Reading an antibody interface, edit by edit

A methionine, set next to a histidine on a helix, marks the site where an antibody Fv is modelled against a secreted protein. Every structure and binding effect here comes from computation rather than laboratory measurement.

Target: MKYLTRTLCLTLLLSPLAQASSEAAWQQHDKNLQQACLQASGLKAVKVVGKPIMYDDSVDYDALLLEGSYPQKHMKNQLGRELCLYQRQSGKAVVSEADQLRVVK

Starting Fv: VH: EVKLLESGGGLVKPGGSLKLSCTASGITVSYSIMSWVRQIPEKRLEWVASIFKNGDILYPDSVAGRFTISRDNVRNILYLQMSSLRSEDTALYYCARDVDLRYWGQGTLVTVSS VL: DIVMTQAAFSNPVTLGTSASISCRSTKSLEDDDGNTLLYWYLQKPGQSPQLLIYQLTKRASGVPNRFSSSGSGTDFTLRISRVEAEDVGVYYCAQDFESPMTFGGGTKLEIK

Modelled complex:
């Protein structure tokens, strides 16, 4: 009866070239996002914490949490956190202190 | 939107005391480095106090021992207790947020005069 | 303490042309990781100071790219291309390389 044939839903025919092109574009986007946010950071030894939060194109922003140490001598390498907002259309990133934000495990 | 509003300025005699307040909306004062910066009208800016998120405090020598920065985390208010005031403490006092002083209030004027 | 020095006035500029504002420090502001802890603030007439540039070259949010800053060691320059009437005010450099944080005396931008 028809269920075996329909269950075998035969063809998700995504071209290997289309998948590779789409994957490469997303990898480049992630690199651009990370690079822009790290360049905007006011912290030293800064690293990305967790995964980006990406909004749809009508909002046109991605959010990324950063952590590093304050470079000012009087801060004695105290840890800081920043929220980076990256605008995809312009490629610009801005940061603000965000020590209240944490990645929940 | 982040807003900082200073209050408590006024006229005081030398040797007197004042307590300045900075009310904050859009941020929690305990999650940021908070500072007081003063400006003699049409002259330079001078940093006068910072309180860090872990509670550590810094002052320059010009006010150390006379000024005390503190915060009330429940009411979300930053304070500057000033004592042993001198005429050279006359200035517009701003509160500011962030280690880079990204957000500034409008300032409150302190006049120390006989 | 690190002393920050600025001239009190820039050369007057015509709207639409460039302006340069100089700042000098008595000590290098570069940290061990190559960051330069120099800042620029603008105080427009009747307003509070606003951050323009942090860590020598980084523009604060909302600051147009016609503002740029450069320098090395102890000599620093803020450049404003295509000066607009709203750029009038006093420009302060500041350091936070070491405590106490200190500001320059400010440079007033004048338009012809």

Numbering runs sequentially along each chain. Antibody residues are labelled VH or VL, and the rest belong to the target. Each candidate is made from, and compared with, the best design so far, called the template.

Q: VH Leu58 rests against His74, and VH Tyr103 grazes Ser96. If you are weighing an order for VH Leu58Ala/Tyr103Glu, should you expect better or worse binding?

A: Neither; predicted binding is about the same, and the template stays. Both positions lose touch with the target, suggesting that these contacts contribute little.

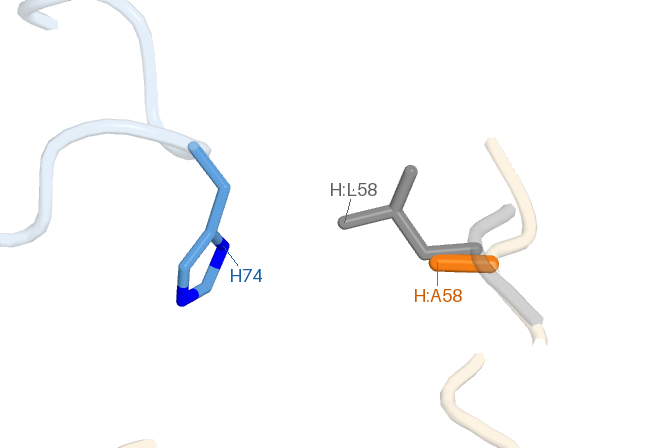
VH Leu58Ala beside His74, with the old side chain gray, the new one orange and target residues blue. The close-ups each come from a single predicted structure, whose polar contacts are dashed; a bond that most other predictions lack is treated as absent in the text.

Q: VL Thr57 has no lasting contact, while VL Asp96 lies against Gln72 and hydrogen-bonds to His74. Could VL Thr57Ser/Asp96Asn boost binding?

A: No, predicted binding stays level. VL Asn96 keeps the hydrogen bond, and VL Ser99 adds a backbone bond to His74. A neutral amide seems able to stand in for the acid.

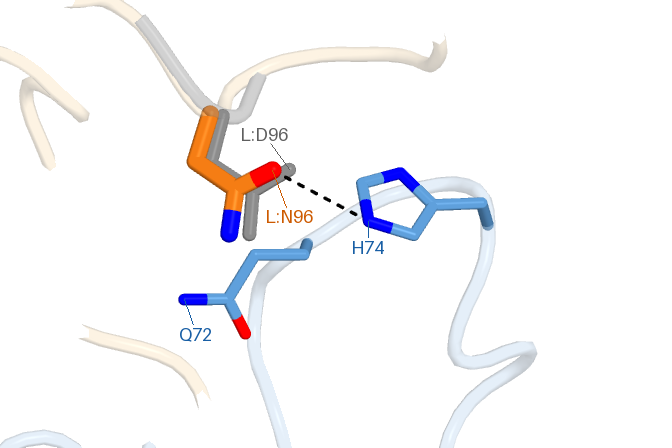
VL Asp96Asn with Gln72 and His74.

Q: VH Arg97 brushes Ser96 and Glu97, VL Leu37 covers Pro71 and Gln72, and VL Phe97 lies along Lys73, bonded backbone to backbone. Does VH Arg97Gln with VL Leu37Asp/Phe97Leu weaken the interaction?

A: Yes, the predicted interaction is far weaker, and no reliable complex emerges. An acid against proline's nonpolar ring is a plausible cost, but any of the edits could be responsible.

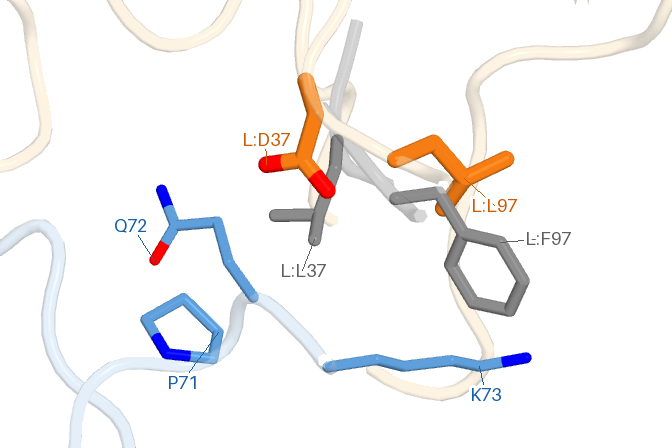
VL Leu37Asp/Phe97Leu with Pro71, Gln72 and Lys73.

Q: VH Tyr31 leans on Gln100 and VL Ser61 on Val94, while VH Arg97 skims Glu97 and VL Leu37 covers Pro71. Is VH Tyr31Phe/Arg97Thr with VL Leu37Tyr/Ser61Tyr expected to bind better or worse?

A: Much worse, by prediction, with no dependable placement on the target. The new tyrosines may crowd the interface, or VH Arg97 may support the shape of CDR-H3, but there are no contacts to check.

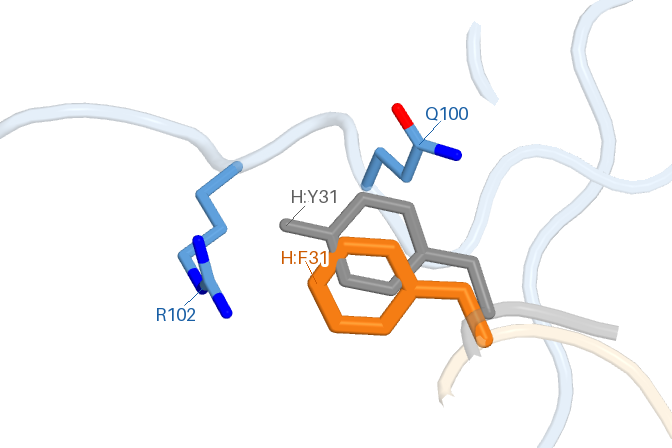
VH Tyr31Phe near Gln100 and Arg102.

Q: VH Asp98 presses against the like-charged Glu97, VH Arg102 and VH Tyr103 graze Val95 and Ser96, and VL Tyr39 hydrogen-bonds to Gln72. Could VH Asp98Leu/Arg102Lys/Tyr103Phe with VL Tyr39Pro raise affinity?

A: No, predicted affinity falls. VH Leu98 meets Met75 and VH Arg97 gains a salt bridge to Glu97, but the other edited positions make no contact, and VL Asp96 loses its bond to His74. Proline cannot replace tyrosine's hydroxyl and may distort the strand.

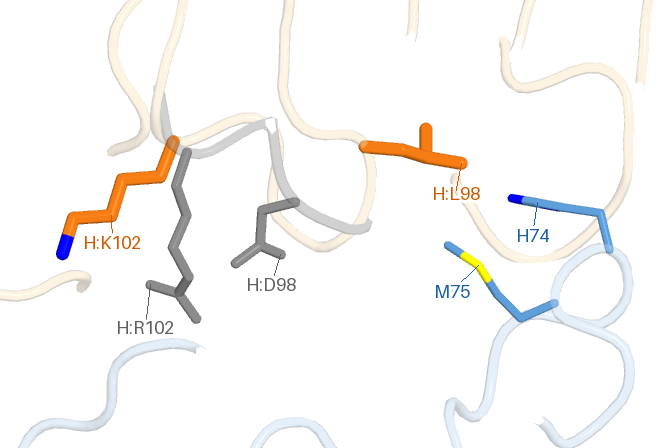
VH Asp98Leu/Arg102Lys near His74 and Met75, with the old binder laid onto the new pose.

Q: VH Val99 sits against Tyr70 and Gln72, its backbone bonded to Glu97. VL Leu37 covers Pro71, VL Tyr39 bonds to Gln72, and VL Tyr54 bonds to the Ala40 backbone. Does VH Val99Ile with VL Leu37Ala/Tyr39Arg/Tyr54Arg loosen the complex?

A: Yes, predicted binding drops sharply, and the Fv finds no convincing position. Swapping both bonding tyrosines for flexible, charged arginines may be too disruptive, though no edit is isolated.

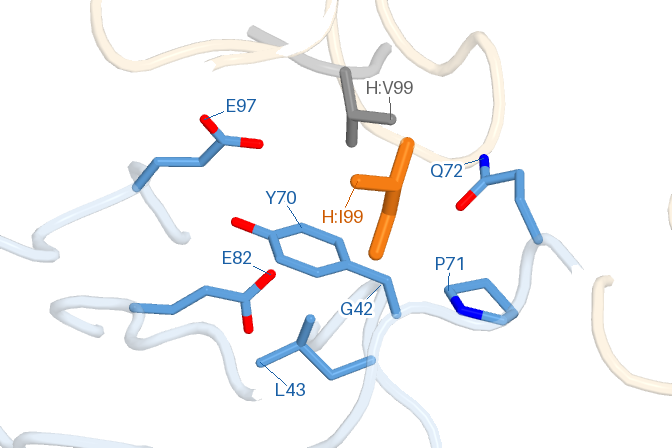
VH Val99Ile among target residues including Tyr70, Gln72 and Glu97.

Q: VH Tyr31 touches Gln100, VL Asn35 only just reaches Lys44 and Pro71, and VL Phe97 lies along Lys73. Would you expect VH Tyr31Lys with VL Asn35Arg/Phe97Tyr to bind better or worse?

A: Better; predicted binding improves, and this becomes the template. The longer VL Arg35 settles against Lys44 and Pro71, and VL Tyr97 hydrogen-bonds to Lys73 through its side chain. These gains may outweigh VH Lys31 lying near the target's like-charged Arg102.

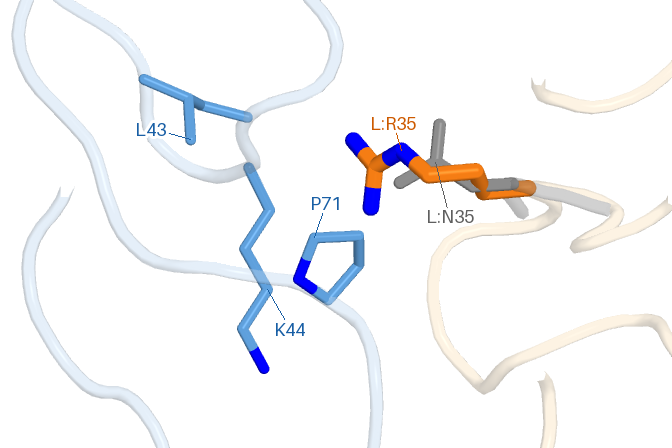
VL Asn35Arg with Leu43, Lys44 and Pro71.

Q: VH Asn54 grazes Gln78, VH Asp98 abuts Glu97, and VH Val99 meets Tyr70 and bonds to Glu97. Could VH Asn54Ala/Asp98Lys/Val99Asn strengthen binding?

A: No, it is predicted to reduce binding. VH Lys98 touches Glu97 without forming a salt bridge. VH Asn99 reaches Met75 and bonds to Gln72, but the backbone bond to Glu97 is gone. That loss, or a polar group between Tyr70 and Met75, may be the cost.

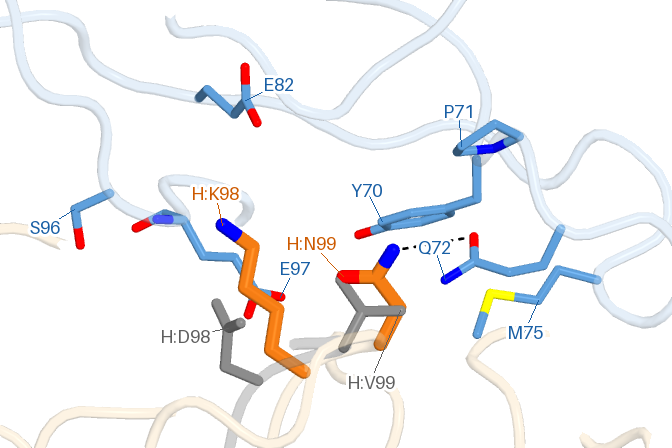
VH Asp98Lys/Val99Asn with Tyr70, Gln72, Met75 and Glu97.

Q: VH Lys53 bonds to Tyr70 and forms a salt bridge with Asp99, VL Arg35 lies against Lys44 and Pro71, and VL Asp96 bonds to His74. Does VH Lys53Ala with VL Arg35Leu/Asp96Asn weaken the interaction?

A: No, the predicted interaction is essentially unaffected, and the template stays. Those polar links disappear, as does the VL Tyr39 bond to Gln72, while VL Leu35 still covers Pro71. New bonds from VH Arg97 to Ser96 and the Glu97 backbone may compensate.

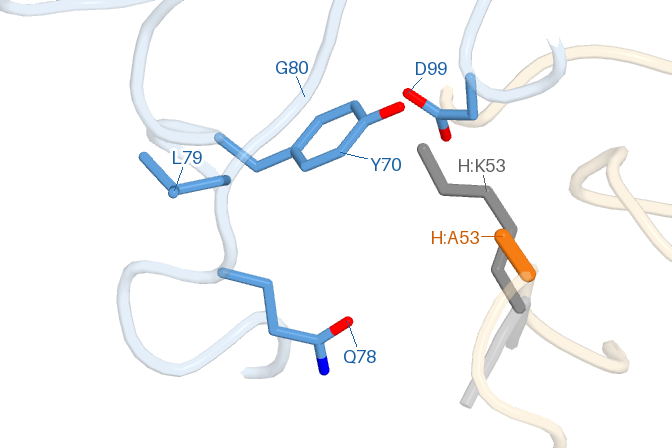
VH Lys53Ala with Tyr70, Gln78 and Asp99.

Q: VH Lys31 lies near the target's Arg102, and VH Arg102 skims Val95. If you ordered VH Lys31Glu/Arg102Asp, would you expect tighter or looser binding?

A: Looser, by prediction. VH Glu31 touches Gln100 but makes no salt bridge, and VH Asp102 has no lasting contact. Turning both bases into acids probably suits a surface bearing Glu97 and Asp99 poorly.

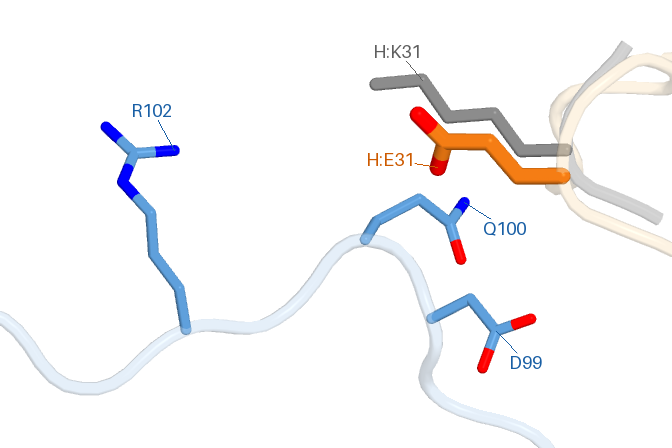
VH Lys31Glu with Asp99, Gln100 and Arg102.

Q: VH Ile33 spans Tyr70 and Met75, VL Lys58 bonds to the backbone of Gln39 and Ser41, VL Ser61 touches Val94, and VL Ser99 touches His74. Could VH Ile33Val with VL Lys58Arg/Ser61Gly/Ser99Asp boost affinity?

A: No, predicted affinity falls steeply. VH Val33 no longer reaches Tyr70, VL Gly61 leaves Val94, and VL Asp99 hardly meets His74. VL Arg58 bonds to the backbone of Ala40 and Ser41, while VL Tyr54 loses Ala40 and VH Lys53 loses its Tyr70 bond. The scattered losses probably add up, despite gains elsewhere.

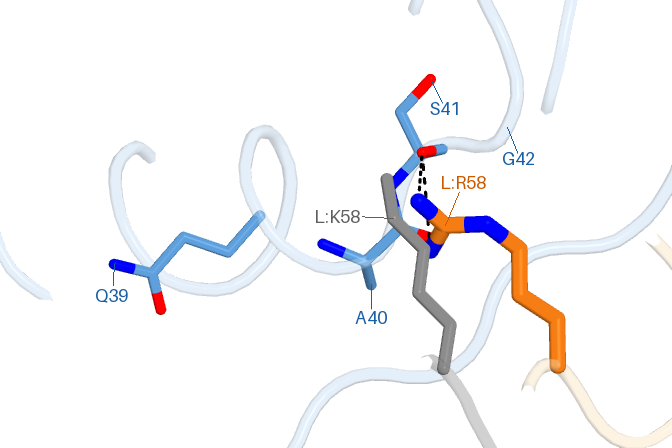
VL Lys58Arg with Gln39, Ala40, Ser41 and Gly42.

Q: VH Arg97 grazes Glu97, VH Asp98 presses on it, VL Asp31 brushes Pro71, and VL Asp96 holds Gln72 and His74. Does VH Arg97Thr/Asp98Asn with VL Asp31Phe/Asp96Ser weaken binding?

A: Yes, predicted binding weakens. VH Asn98 bonds to Glu97 and VL Phe31 covers Pro71 and Lys73, but VH Thr97 makes no contact and VL Ser96 scarcely reaches its partners. Since asparagine is tolerated at VL position 96, length may matter more there than charge.

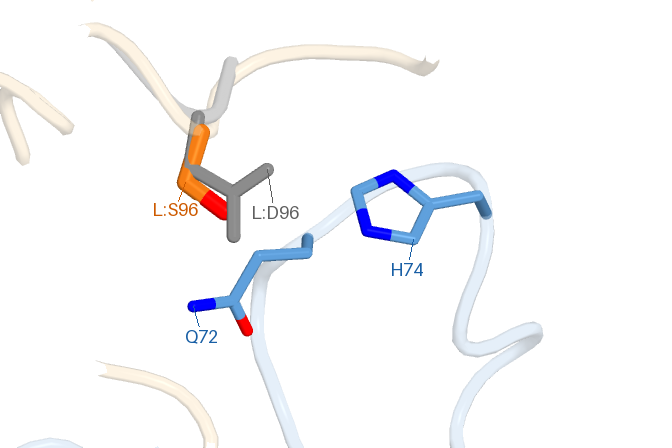
VL Asp96Ser with Gln72 and His74.

Q: VH Ile27 has no lasting contact, and VH Val99 meets Tyr70 with its backbone bonded to Glu97. Should you expect better or worse binding from VH Ile27Pro/Val99Ala?

A: Better, by prediction, and the template takes both edits. VH Pro27 rests on Gln100, while VH Ala99 keeps the backbone bond and touches both Tyr70 and Met75. VH Lys53 and VH Arg102 gain bonds to the backbone of Leu79 and Val95, respectively. The smaller alanine may let CDR-H3 sit closer, though the proline could share the credit.

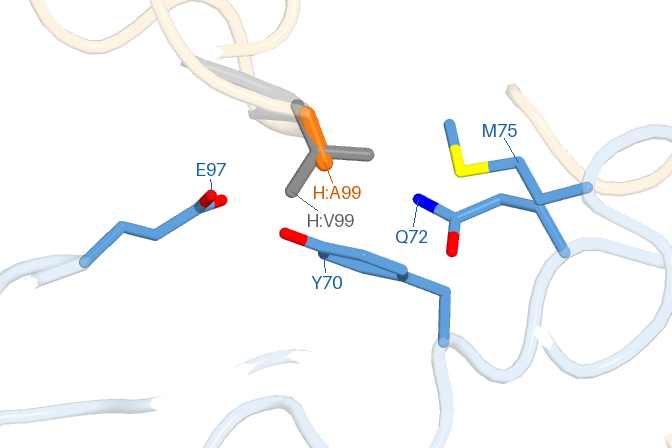
VH Val99Ala with Tyr70, Gln72, Met75 and Glu97.

Q: VH Asn54 now rests on Gln78, VL Leu37 covers Pro71 and Gln72, and VL Glu30 and VL Arg59 have no regular partners. Could VH Asn54Asp with VL Glu30Val/Leu37Phe/Arg59Gln boost binding?

A: Yes, predicted binding rises, giving a new template. VH Asp54 hydrogen-bonds to Gln78, and VL Phe37 offers Pro71 an aromatic face, often a favorable pairing. VL Val30 stays clear and VL Gln59 grazes Lys92. VH Asp56 gains a salt bridge to Lys76, VL Arg35 bonds to the Leu43 backbone and VL Asn65 to Lys92, although VL Tyr97 loses its Lys73 bond. The benefit may be spread across these changes.

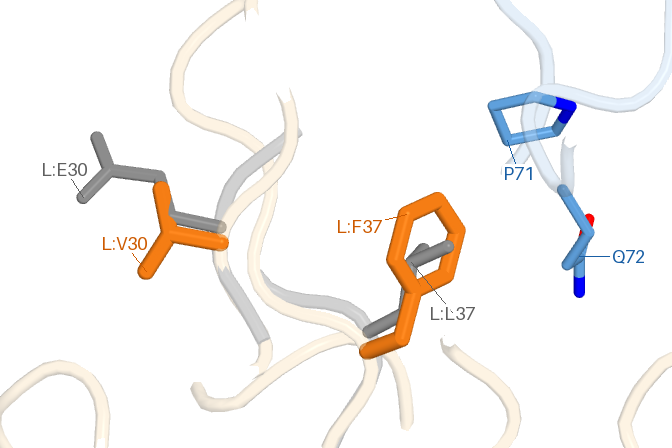
VL Glu30Val/Leu37Phe with Pro71 and Gln72.

Q: VH Ile33 spans Tyr70 and Met75, VH Phe52 covers Met75, VL Glu98 skims His74, and VL Ser99 rests on it. Does VH Ile33Val/Phe52Leu with VL Glu98Arg/Ser99His weaken the interaction?

A: Yes, the modelled interaction weakens. VH Val33 and VH Leu52 keep Met75, but the valine misses Tyr70, and VH Ala99 loses Met75 and its Glu97 bond. VL Arg98 approaches the like-charged Lys73, and VL His99 hardly reaches His74. Thinner nonpolar packing and repulsion may both contribute.

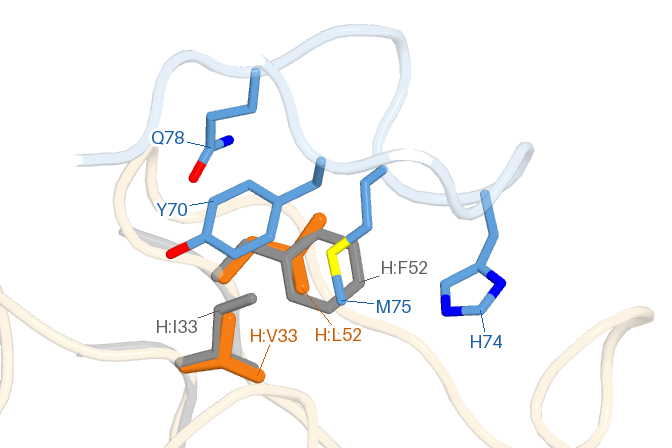
VH Ile33Val/Phe52Leu with Tyr70, His74, Met75 and Gln78.

Q: VH Lys53 now bonds to Tyr70, Gln78 and Leu79 and pairs with Asp99, while VH Asp98 abuts Glu97. Is VH Lys53Glu/Asp98Lys expected to bind better or worse?

A: Far worse, by prediction. VH Glu53 only brushes its neighbors, and the VH Asp56 salt bridge to Lys76 breaks. VH Lys98 and VH Arg97 both pair with Asp99, apparently without making up for the lost network.

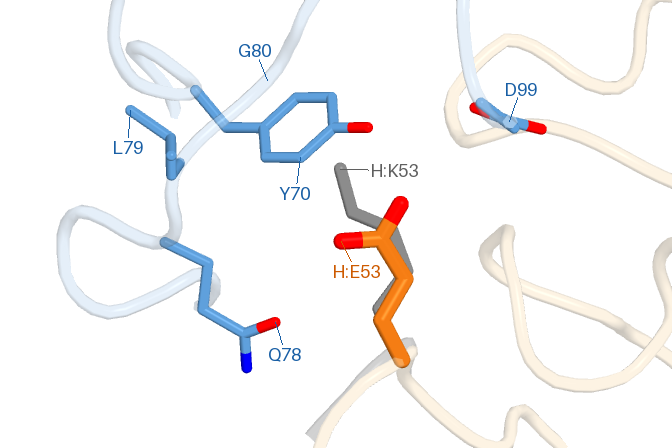
VH Lys53Glu with Tyr70, Gln78, Leu79 and Asp99.

Q: VH Lys53 holds that same network, VH Asp98 abuts Glu97, and VL Tyr54 bonds to the Ala40 backbone. Could VH Lys53Ile/Asp98Leu with VL Tyr54Gly raise affinity?

A: No, predicted affinity drops greatly. VH Ile53 just grazes Gln78, VH Leu98 rests on Glu97, and VL Gly54 makes no contact. The lost polar links are a likely cause. Alanine at VH position 53 is tolerated in an earlier template, so the lysine's value may depend on its surroundings.

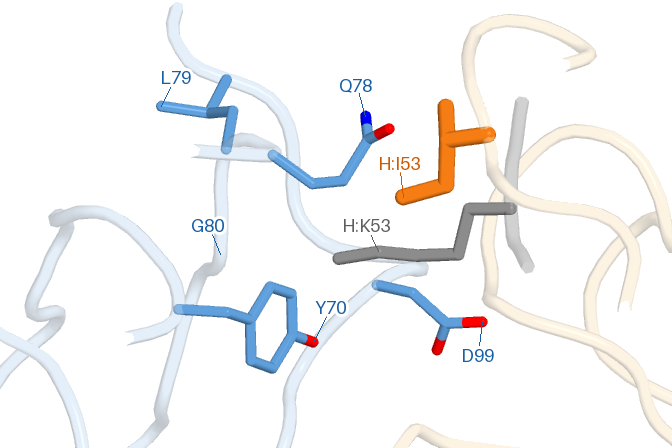
VH Lys53Ile with Tyr70, Gln78, Leu79 and Asp99.

The best design carries VH Ile27Pro/Tyr31Lys/Asn54Asp/Val99Ala and VL Glu30Val/Asn35Arg/Leu37Phe/Arg59Gln/Phe97Tyr. It is predicted to bind far better than the start, with a confidently modelled interface.

Final Fv: VH: EVKLLESGGGLVKPGGSLKLSCTASGPTVSKSIMSWVRQIPEKRLEWVASIFKDGDILYPDSVAGRFTISRDNVRNILYLQMSSLRSEDTALYYCARDADLRYWGQGTLVTVSS VL: DIVMTQAAFSNPVTLGTSASISCRSTKSLVDDDGRTFLYWYLQKPGQSPQLLIYQLTKQASGVPNRFSSSGSGTDFTLRISRVEAEDVGVYYCAQDYESPMTFGGGTKLEIK

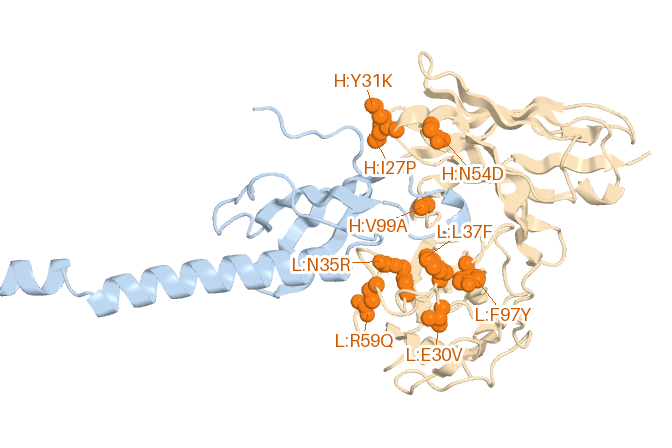
The whole final complex, with the target pale blue, the Fv pale orange and side chains that differ from the start as orange spheres.

Because every candidate combines edits, the lessons for single positions are inferences. The predictions favor nonpolar cover for Tyr70 and Met75, from VH Ile33, VH Phe52 and a small VH Ala99 whose backbone bonds to Glu97. They favor phenylalanine at VL position 37 over Pro71, with a long side chain at VL position 35 beside it.

Around that core, the favored partners are polar: VH Lys53 for Tyr70, Leu79 and Asp99, VH Asp54 for Gln78, and VH Asp56 for Lys76. VL Tyr39 and an aspartate or asparagine at VL position 96 serve Gln72 and His74, while VL Tyr54, VL Gln55 and VL Lys58 hold the backbone from Gln39 to Gly42.

The predictions disfavor candidates that shorten VH Ile33, replace VH Arg97, VL Tyr39 or VL Tyr54, or put acids in place of the VH lysines and arginine facing the Glu97 and Asp99 patch. They also favor keeping VH Asp98: despite its like-charged neighbor, every candidate that replaces it is predicted to bind less well.